Shaping a Nanobody Against Thioredoxin

A tryptophan sits just ahead of the two active-site cysteines of thioredoxin, and its broad indole ring is the landmark of the site. Our target is a thioredoxin from Bacillota, and our binder is a nanobody. Each effect described here rests on how a structure-predicting model rates the interface, so structures and outcomes alike are computed, not measured.

Target sequence: MAITNVTDQNFAKETAEGLVLADFWAPWCGPCKMIAPVLEEIDGEMEDKVQIVKLDVDENQETAGKYGVMSIPTLLLFKDGNVVDQVIGFQPKEALVDLINKHA

Starting nanobody: DVQLVESGGGLVQPGGSLRLSCAASGFTFSENIMGWFRQAPGKEREFIGAIKVKTGVIFYAISEKGRFTISRDNSKNTLYLQMNSLRPEDTAVYYCAKAATEVYVDEDDFAYWGQGTLVTVSS

The predicted pose of the binder on its target:
């Protein structure tokens, strides 16, 4: 499944089942843009292990507030609707792959 | 006229803390992206981080080690930089800056600058 943009209206549904990596980002955020190609690589390589979703915090402040996201990029890893791990700030691909495999 | 005035710099011992302020005027503060930079003697200007003033959401430079925190107070049109666990390497002139636009901002998109405030970390 390709990387999906989610909103305040469907975030809970889109993170409810399986292993979901949620990328909290904004268009004005340089480090967020550096993570984007890394996420595309992970999606192509691990599509059957993890679903990746992206939430624009400028447009979706309710969800950002609910999970206490105060800085970006922030990635939250959901397993069956529960946050099981997180990454704050830029991380290289290998670190994100390891995080996903830890909870797969 | 856009005006940015930094204050709060000074001499501080290693391990100490300092809070810098940036008083902003001449534009609608809450509708902007603001940032902090520094320039050590003989070095290029270094990006520290940026904040979307309206929402309070921050991003920090990749090189940032988690000792600095950006915040703002919309009622005072003031941007802050809290610096903890200061080291001699943090000695620099610190600048606040305002981005030219808020739609797509890179570190290089900051167009308006204060005069800077000097921070010296020395025993």
């Amino acid at each position: 499944m390709a990387i999906t943009n989610v909103t305040d209206q469907n975030f809970a549904k889109e993170t409810a089942e399986g292993l979901v990596l949620a990328d909290f980002w904004a268009p004005w955020c340089g480090p967020c843009k550096m993570i984007a190609p890394v996420l595309e690589e992970i999606d192509g390589e691990m599509e059957d292990k993890v679903q990746i979703v992206k939430l624009d915090v400028d447009e979706n402040q309710e969800t950002a507030g609910k999970y206490g996201v105060m800085s970006i990029p922030t990635l939250l890893l959901f397993k069956d609707g529960n946050v099981v791990d997180q990454v704050i700030g830029f991380q290289p691909k290998e670190a994100l792959v390891d995080l996903i495999n830890k909870h797969a | 006229d856009v005006q940015l005035v930094e204050s709060g710099g000074g001499l501080v011992q290693p391990g100490g803390s300092l809070r810098l302020s940036c008083a902003a005027s001449g534009f609608t503060f809450s509708e902007n992206i603001m940032g902090w930079f520094r320039q050590a003697p003989g070095k290029e200007r270094e990006f520290i981080g940026a904040i979307k003033v309206k929402t309070g959401v921050i991003f920090y430079a990749i090189s940032e080690k988690g000792r600095f925190t950006i915040s703002r107070d919309n009622s005072k049109n003031t941007l802050y930089l809290q610096m903890n666990s200061l080291r001699p390497e943090d000695t620099a002139v610190y600048y606040c800056a305002k981005a030219a636009t808020e739609v797509y901002v890179d570190e290089d998109d900051f167009a308006y600058w204060g005069q800077g405030t000097l921070v010296t970390v020395s025993s």

Numbering runs sequentially along each chain and follows no antibody scheme. Every candidate alters the current lead, which at first is the starting nanobody.

Q: In the binder's CDR2, Phe59 rests against target Trp28, Cys29, Pro31 and Ile72. What does p.Phe59Trp do?

A: Computed binding goes down, and the starting design remains the lead. The model cannot place this candidate reliably, so we can only suspect that the larger ring fits poorly.

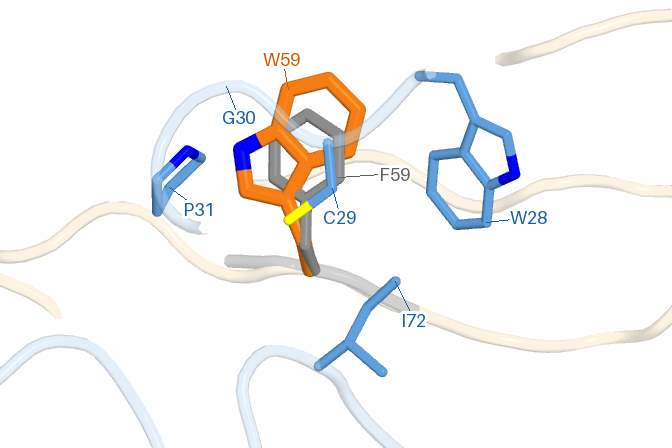
The change p.Phe59Trp, with the old side chain gray, the new one orange, and target Trp28, Cys29, Gly30, Pro31 and Ile72 blue. Each close-up shows one of several predicted models, with close polar atoms joined by dashes; the description keeps to bonds found in a majority of the models.

Q: Binder Ile58 forms backbone hydrogen bonds with target Met70 and Ile72, while Val105 in CDR3 leans on target Trp28. How does p.Ile58Thr + p.Val105Glu fare?

A: Predicted binding is essentially unchanged, and neither change is kept. Thr58 preserves the backbone bonds, Glu105 only grazes target Lys33, and binder Tyr104 loses its packing against that lysine. The changes may each be neutral, or they may cancel.

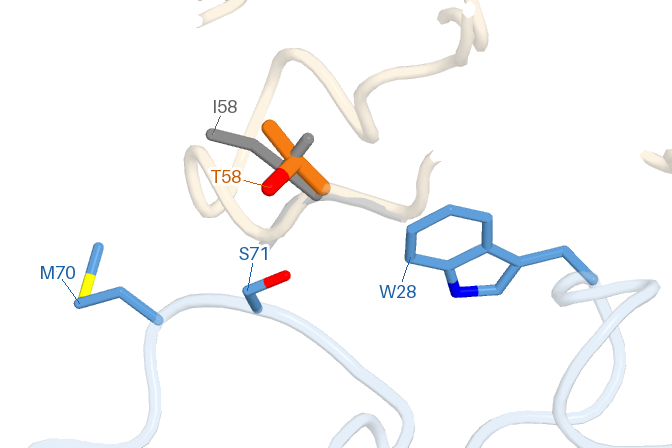
The change p.Ile58Thr beside target Trp28, Met70 and Ser71.

Q: Take the same Ile58, with its backbone bonds to target Met70 and Ile72. What about p.Ile58Asn?

A: Predicted binding is greatly improved, and this becomes the current lead. Asn58 keeps the backbone pairing and adds a hydrogen bond to target Ser71, which neither isoleucine nor threonine makes. Binder Val105 also gains a backbone bond to target Gly30. These bonds probably outweigh some packing lost by binder Val57 and Ile62.

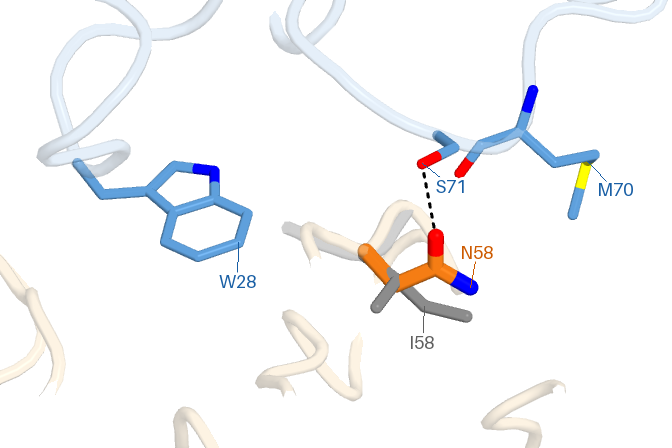
The change p.Ile58Asn beside target Trp28, Met70 and Ser71.

Q: Over in CDR1, Ile33 lies against target Trp28. What follows from p.Ile33Trp?

A: The change is predicted to destabilize the complex severely, so Ile33 stays. No dependable arrangement emerges. Perhaps there is too little room for another indole beside the target's own.

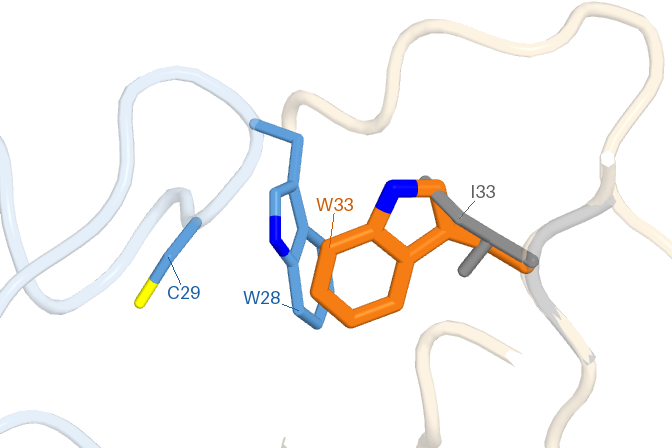
The change p.Ile33Trp laid onto the earlier design's pose, near target Trp28 and Cys29.

Q: The binder's Val57, in CDR2, touches the target's own Val57 and Ile72. Where does p.Val57Arg take us?

A: Computed binding drops steeply, and the lead stands. The model settles on no clear binding mode. A plausible reading is that this largely nonpolar patch cannot compensate a charged group for the water it must shed.

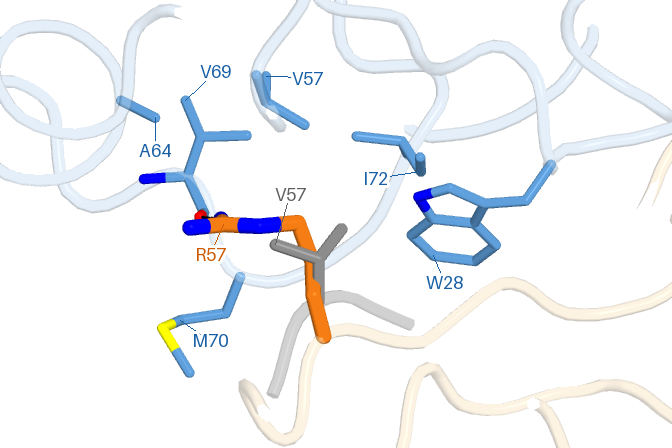
The change p.Val57Arg among target Trp28, Val57, Ala64, Val69, Met70 and Ile72.

Q: Tyr104 in CDR3 lies along target Gly30 and Lys33. What would you expect of p.Tyr104Val?

A: It is inferior by the score and is set aside. Valine only brushes target Pro27, Trp28 and Cys29, and among other shifts, binder Val105 loses a backbone bond to Trp28. The tyrosine ring may help hold this loop against the target.

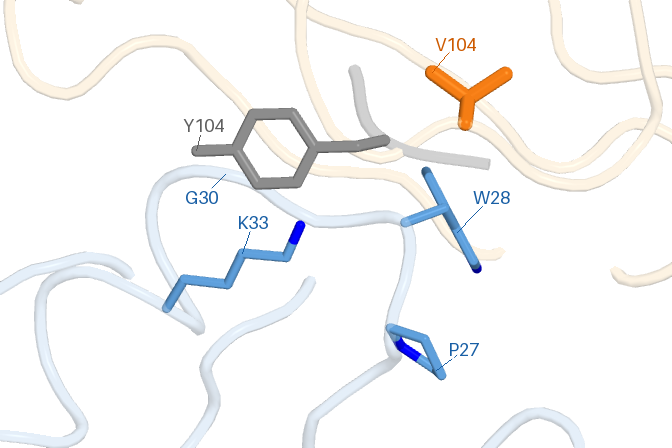
The change p.Tyr104Val with target Pro27, Trp28, Gly30 and Lys33.

Q: With Asn58 in place, binder Phe59 contacts target Trp28, Cys29 and Pro31. How does p.Phe59Trp behave in this setting?

A: Predicted binding is sharply reduced, and Phe59 stays. Tryptophan reaches target Gly30 and Ile72 as well, but binder Val105 loses its backbone bonds and Tyr104 leaves Gly30. The bigger ring seems to win its contacts by displacing CDR3.

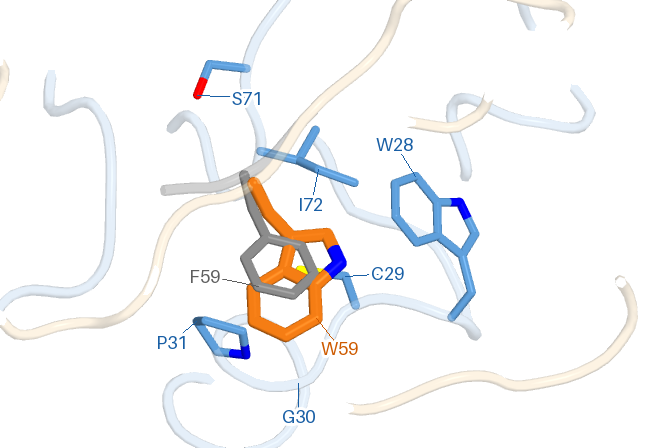
The change p.Phe59Trp with target Trp28 through Pro31, Ser71 and Ile72.

Q: Keep your eye on Phe59 and its target partners Trp28, Cys29 and Pro31. What happens with p.Phe59Leu?

A: This candidate is far inferior by the score and is dropped. Leucine touches the same residues, though binder Asn58 loses its bond to target Ser71. A flat ring may fill this space, and support its neighbor, in a way a branched chain cannot.

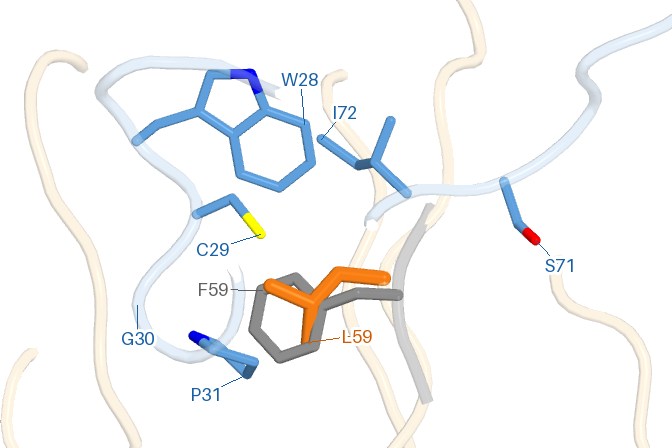
The change p.Phe59Leu with target Trp28 through Pro31, Ser71 and Ile72.

Q: And if that ring, lying on the same target residues, gives way to lysine in p.Phe59Lys?

A: Computed binding goes far down, leaving the lead as it is. The modelled complex is too uncertain to interpret, but burying a charge against tryptophan, cysteine and proline is likely to be costly.

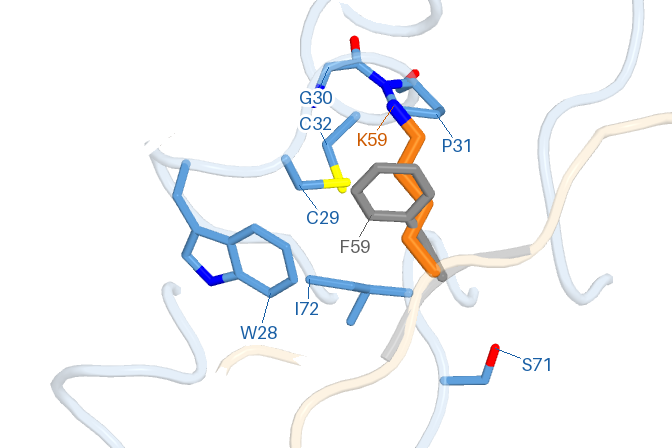
The change p.Phe59Lys laid onto the earlier design's pose, with target Trp28 through Cys32, Ser71 and Ile72.

Q: Binder Val57 meets target Val57 and Ile72, while Val103 in CDR3 skims target Pro27 and Trp28. What comes of p.Val57Phe + p.Val103Asp?

A: The pair is predicted to stabilize the complex, and both changes enter the current lead. Phe57 spreads across target Val57, Gln61, Ala64 and Met70, while Asp103 stays at the fringe. The ring's wider packing is the likelier cause, although no candidate separates the two changes.

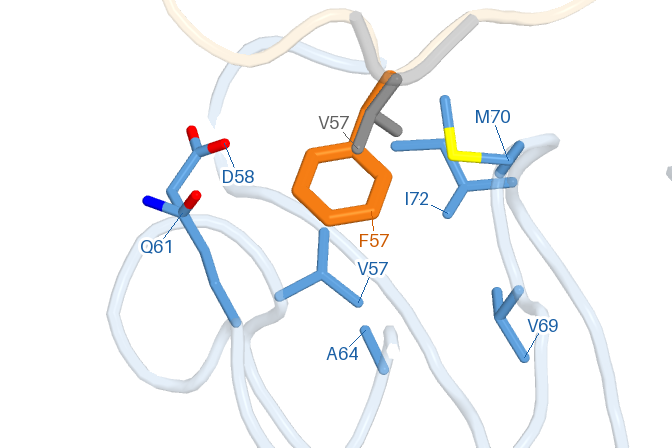
The change p.Val57Phe with target residues including Val57, Gln61, Ala64 and Met70.

Q: Binder Val105 bonds through its backbone to target Trp28 and Gly30. What is the effect of p.Val105Tyr?

A: It is predicted to impair binding heavily, so valine remains. Tyrosine presses against target Pro27, Trp28 and Lys33, but the backbone bonds vanish, along with binder Tyr104's packing and the salt bridge from binder Lys52 to target Asp58. Making room for the ring probably shifts the loop.

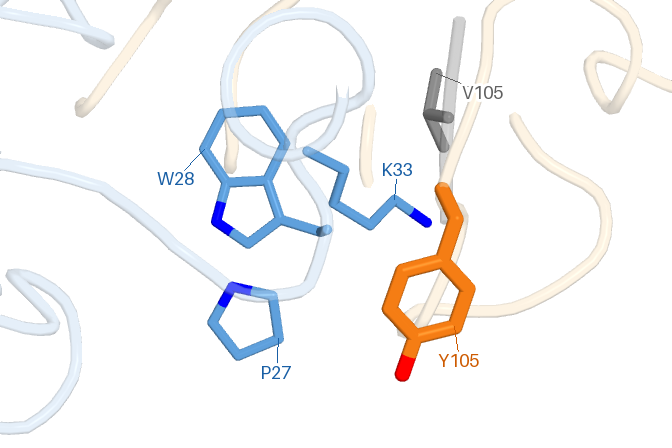
The change p.Val105Tyr beside target Pro27, Trp28 and Lys33.

Q: Return to binder Tyr104, which lies on target Gly30 and Lys33. How does p.Tyr104Ile compare?

A: Predicted binding is reduced, and tyrosine is retained. Isoleucine makes only glancing contact with target Trp28, Cys29 and Gly30, and binder Val105 loses its backbone bonds. As with valine, a branched aliphatic side chain appears unable to seat the loop as well.

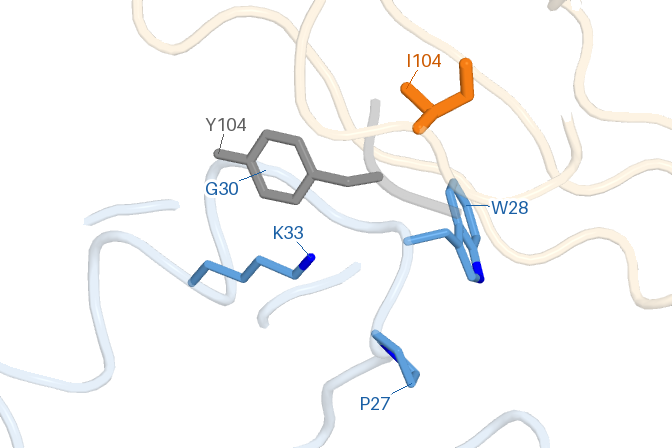
The change p.Tyr104Ile with target Pro27, Trp28, Gly30 and Lys33.

Q: Binder Ile33 still touches target Trp28. What do you make of p.Ile33Tyr?

A: Computed binding holds about level, and the lead keeps isoleucine. Tyrosine also lies against Trp28, and gains elsewhere, such as binder Phe57 reaching that tryptophan, may offset losses such as binder Tyr104's packing. This position apparently accommodates a single ring more easily than tryptophan's fused pair.

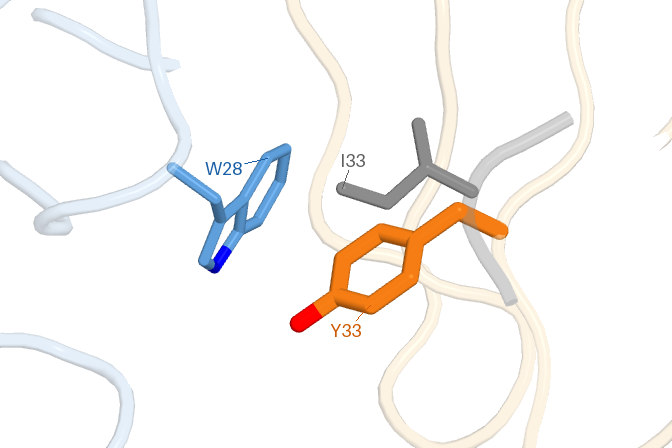
The change p.Ile33Tyr next to target Trp28.

Q: Binder Asn58 bonds to target Met70, Ser71 and Ile72, and its neighbor Phe59 covers target Trp28, Cys29 and Pro31. What about p.Asn58Ile + p.Phe59Ile?

A: Together they are predicted to destabilize the complex, and neither is carried forward. Ile58 keeps the backbone pairing but merely touches Ser71, Ile59 trades Pro31 for Ile72, and binder Val105 loses its bond to target Gly30. Losing the amide, the ring or both could be responsible.

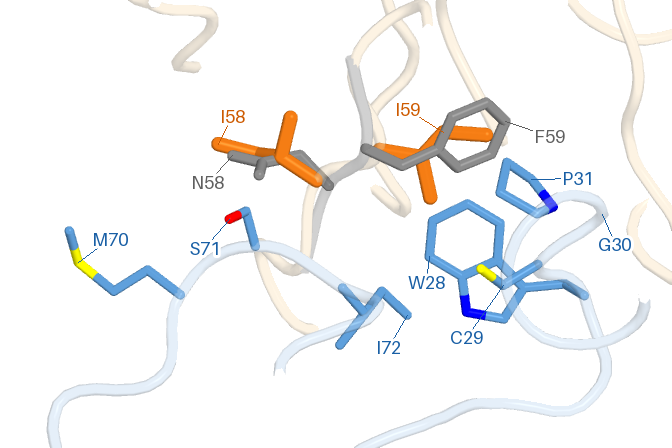
The changes p.Asn58Ile + p.Phe59Ile with target Trp28 through Pro31 and Met70 through Ile72.

Q: Lys52 in CDR2 lies against target Trp28 and forms a salt bridge with target Asp58. What does p.Lys52Leu bring?

A: Predicted binding is greatly reduced, so Lys52 stays. The model offers no trustworthy placement. Leucine can mimic lysine's hydrocarbon stem but not its charged tip, which suggests that the salt bridge matters.

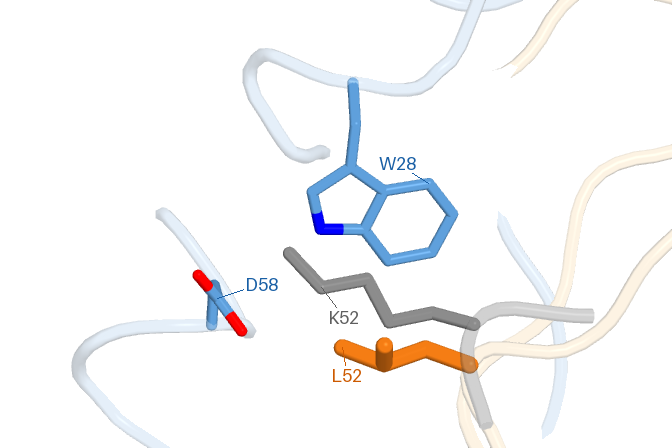
The change p.Lys52Leu beside target Trp28 and Asp58.

Q: Glu102 in CDR3 makes only faint contact with target Trp28. How does p.Glu102Thr turn out?

A: Computed binding goes up, and this candidate becomes the current lead. Threonine is just as peripheral, while binder Lys52 gains packing against target Asp58, and framework Ile62 against target Phe90. The residue's own contacts do not explain the gain, so the effect may be indirect.

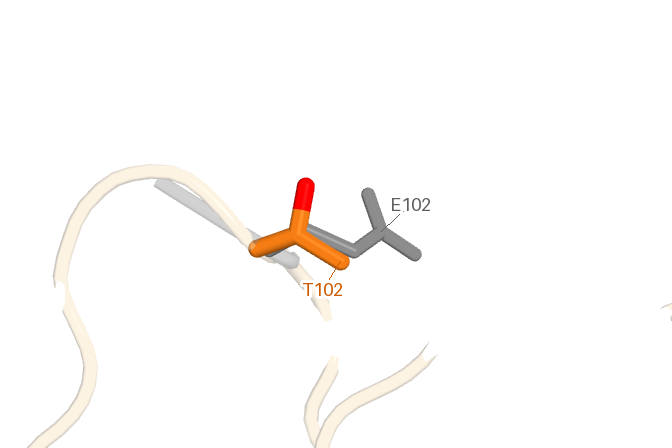
The change p.Glu102Thr, with no target residue near enough to be drawn.

The best design overall carries p.Val57Phe + p.Ile58Asn + p.Glu102Thr + p.Val103Asp. It is far superior to the start by the score, and its interface is predicted with confidence.

Final nanobody: DVQLVESGGGLVQPGGSLRLSCAASGFTFSENIMGWFRQAPGKEREFIGAIKVKTGFNFYAISEKGRFTISRDNSKNTLYLQMNSLRPEDTAVYYCAKAATTDYVDEDDFAYWGQGTLVTVSS

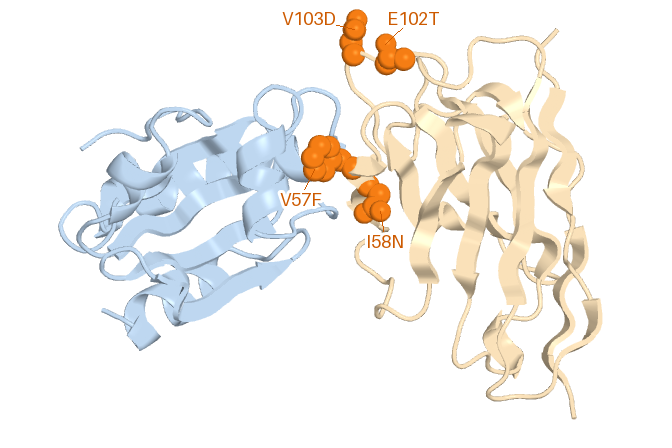
The whole final complex, with the target pale blue, the binder pale orange and the side chains that differ from the start as orange spheres.

So what does this thioredoxin want from a binder? The predictions favor surrounding its Trp28 with isoleucine or tyrosine at binder position 33, phenylalanine at 59, and a lysine at 52 that also pairs with target Asp58. They favor asparagine at 58, which joins backbone to backbone with target Met70 and Ile72 and bonds to Ser71. Next door, phenylalanine at 57 looks suitable, though it is assessed only together with Asp103.

In CDR3, the predictions favor threonine over glutamate at 102, tyrosine at 104 against target Gly30 and Lys33, and a compact valine at 105 whose backbone can reach target Trp28 and Gly30. They count against tryptophan at 33 or 59, positive charge at 57 or 59, leucine at 52, branched aliphatic replacements at 59 or 104, and tyrosine at 105. In these models, extra packing is a poor trade when it costs the backbone hydrogen bonds.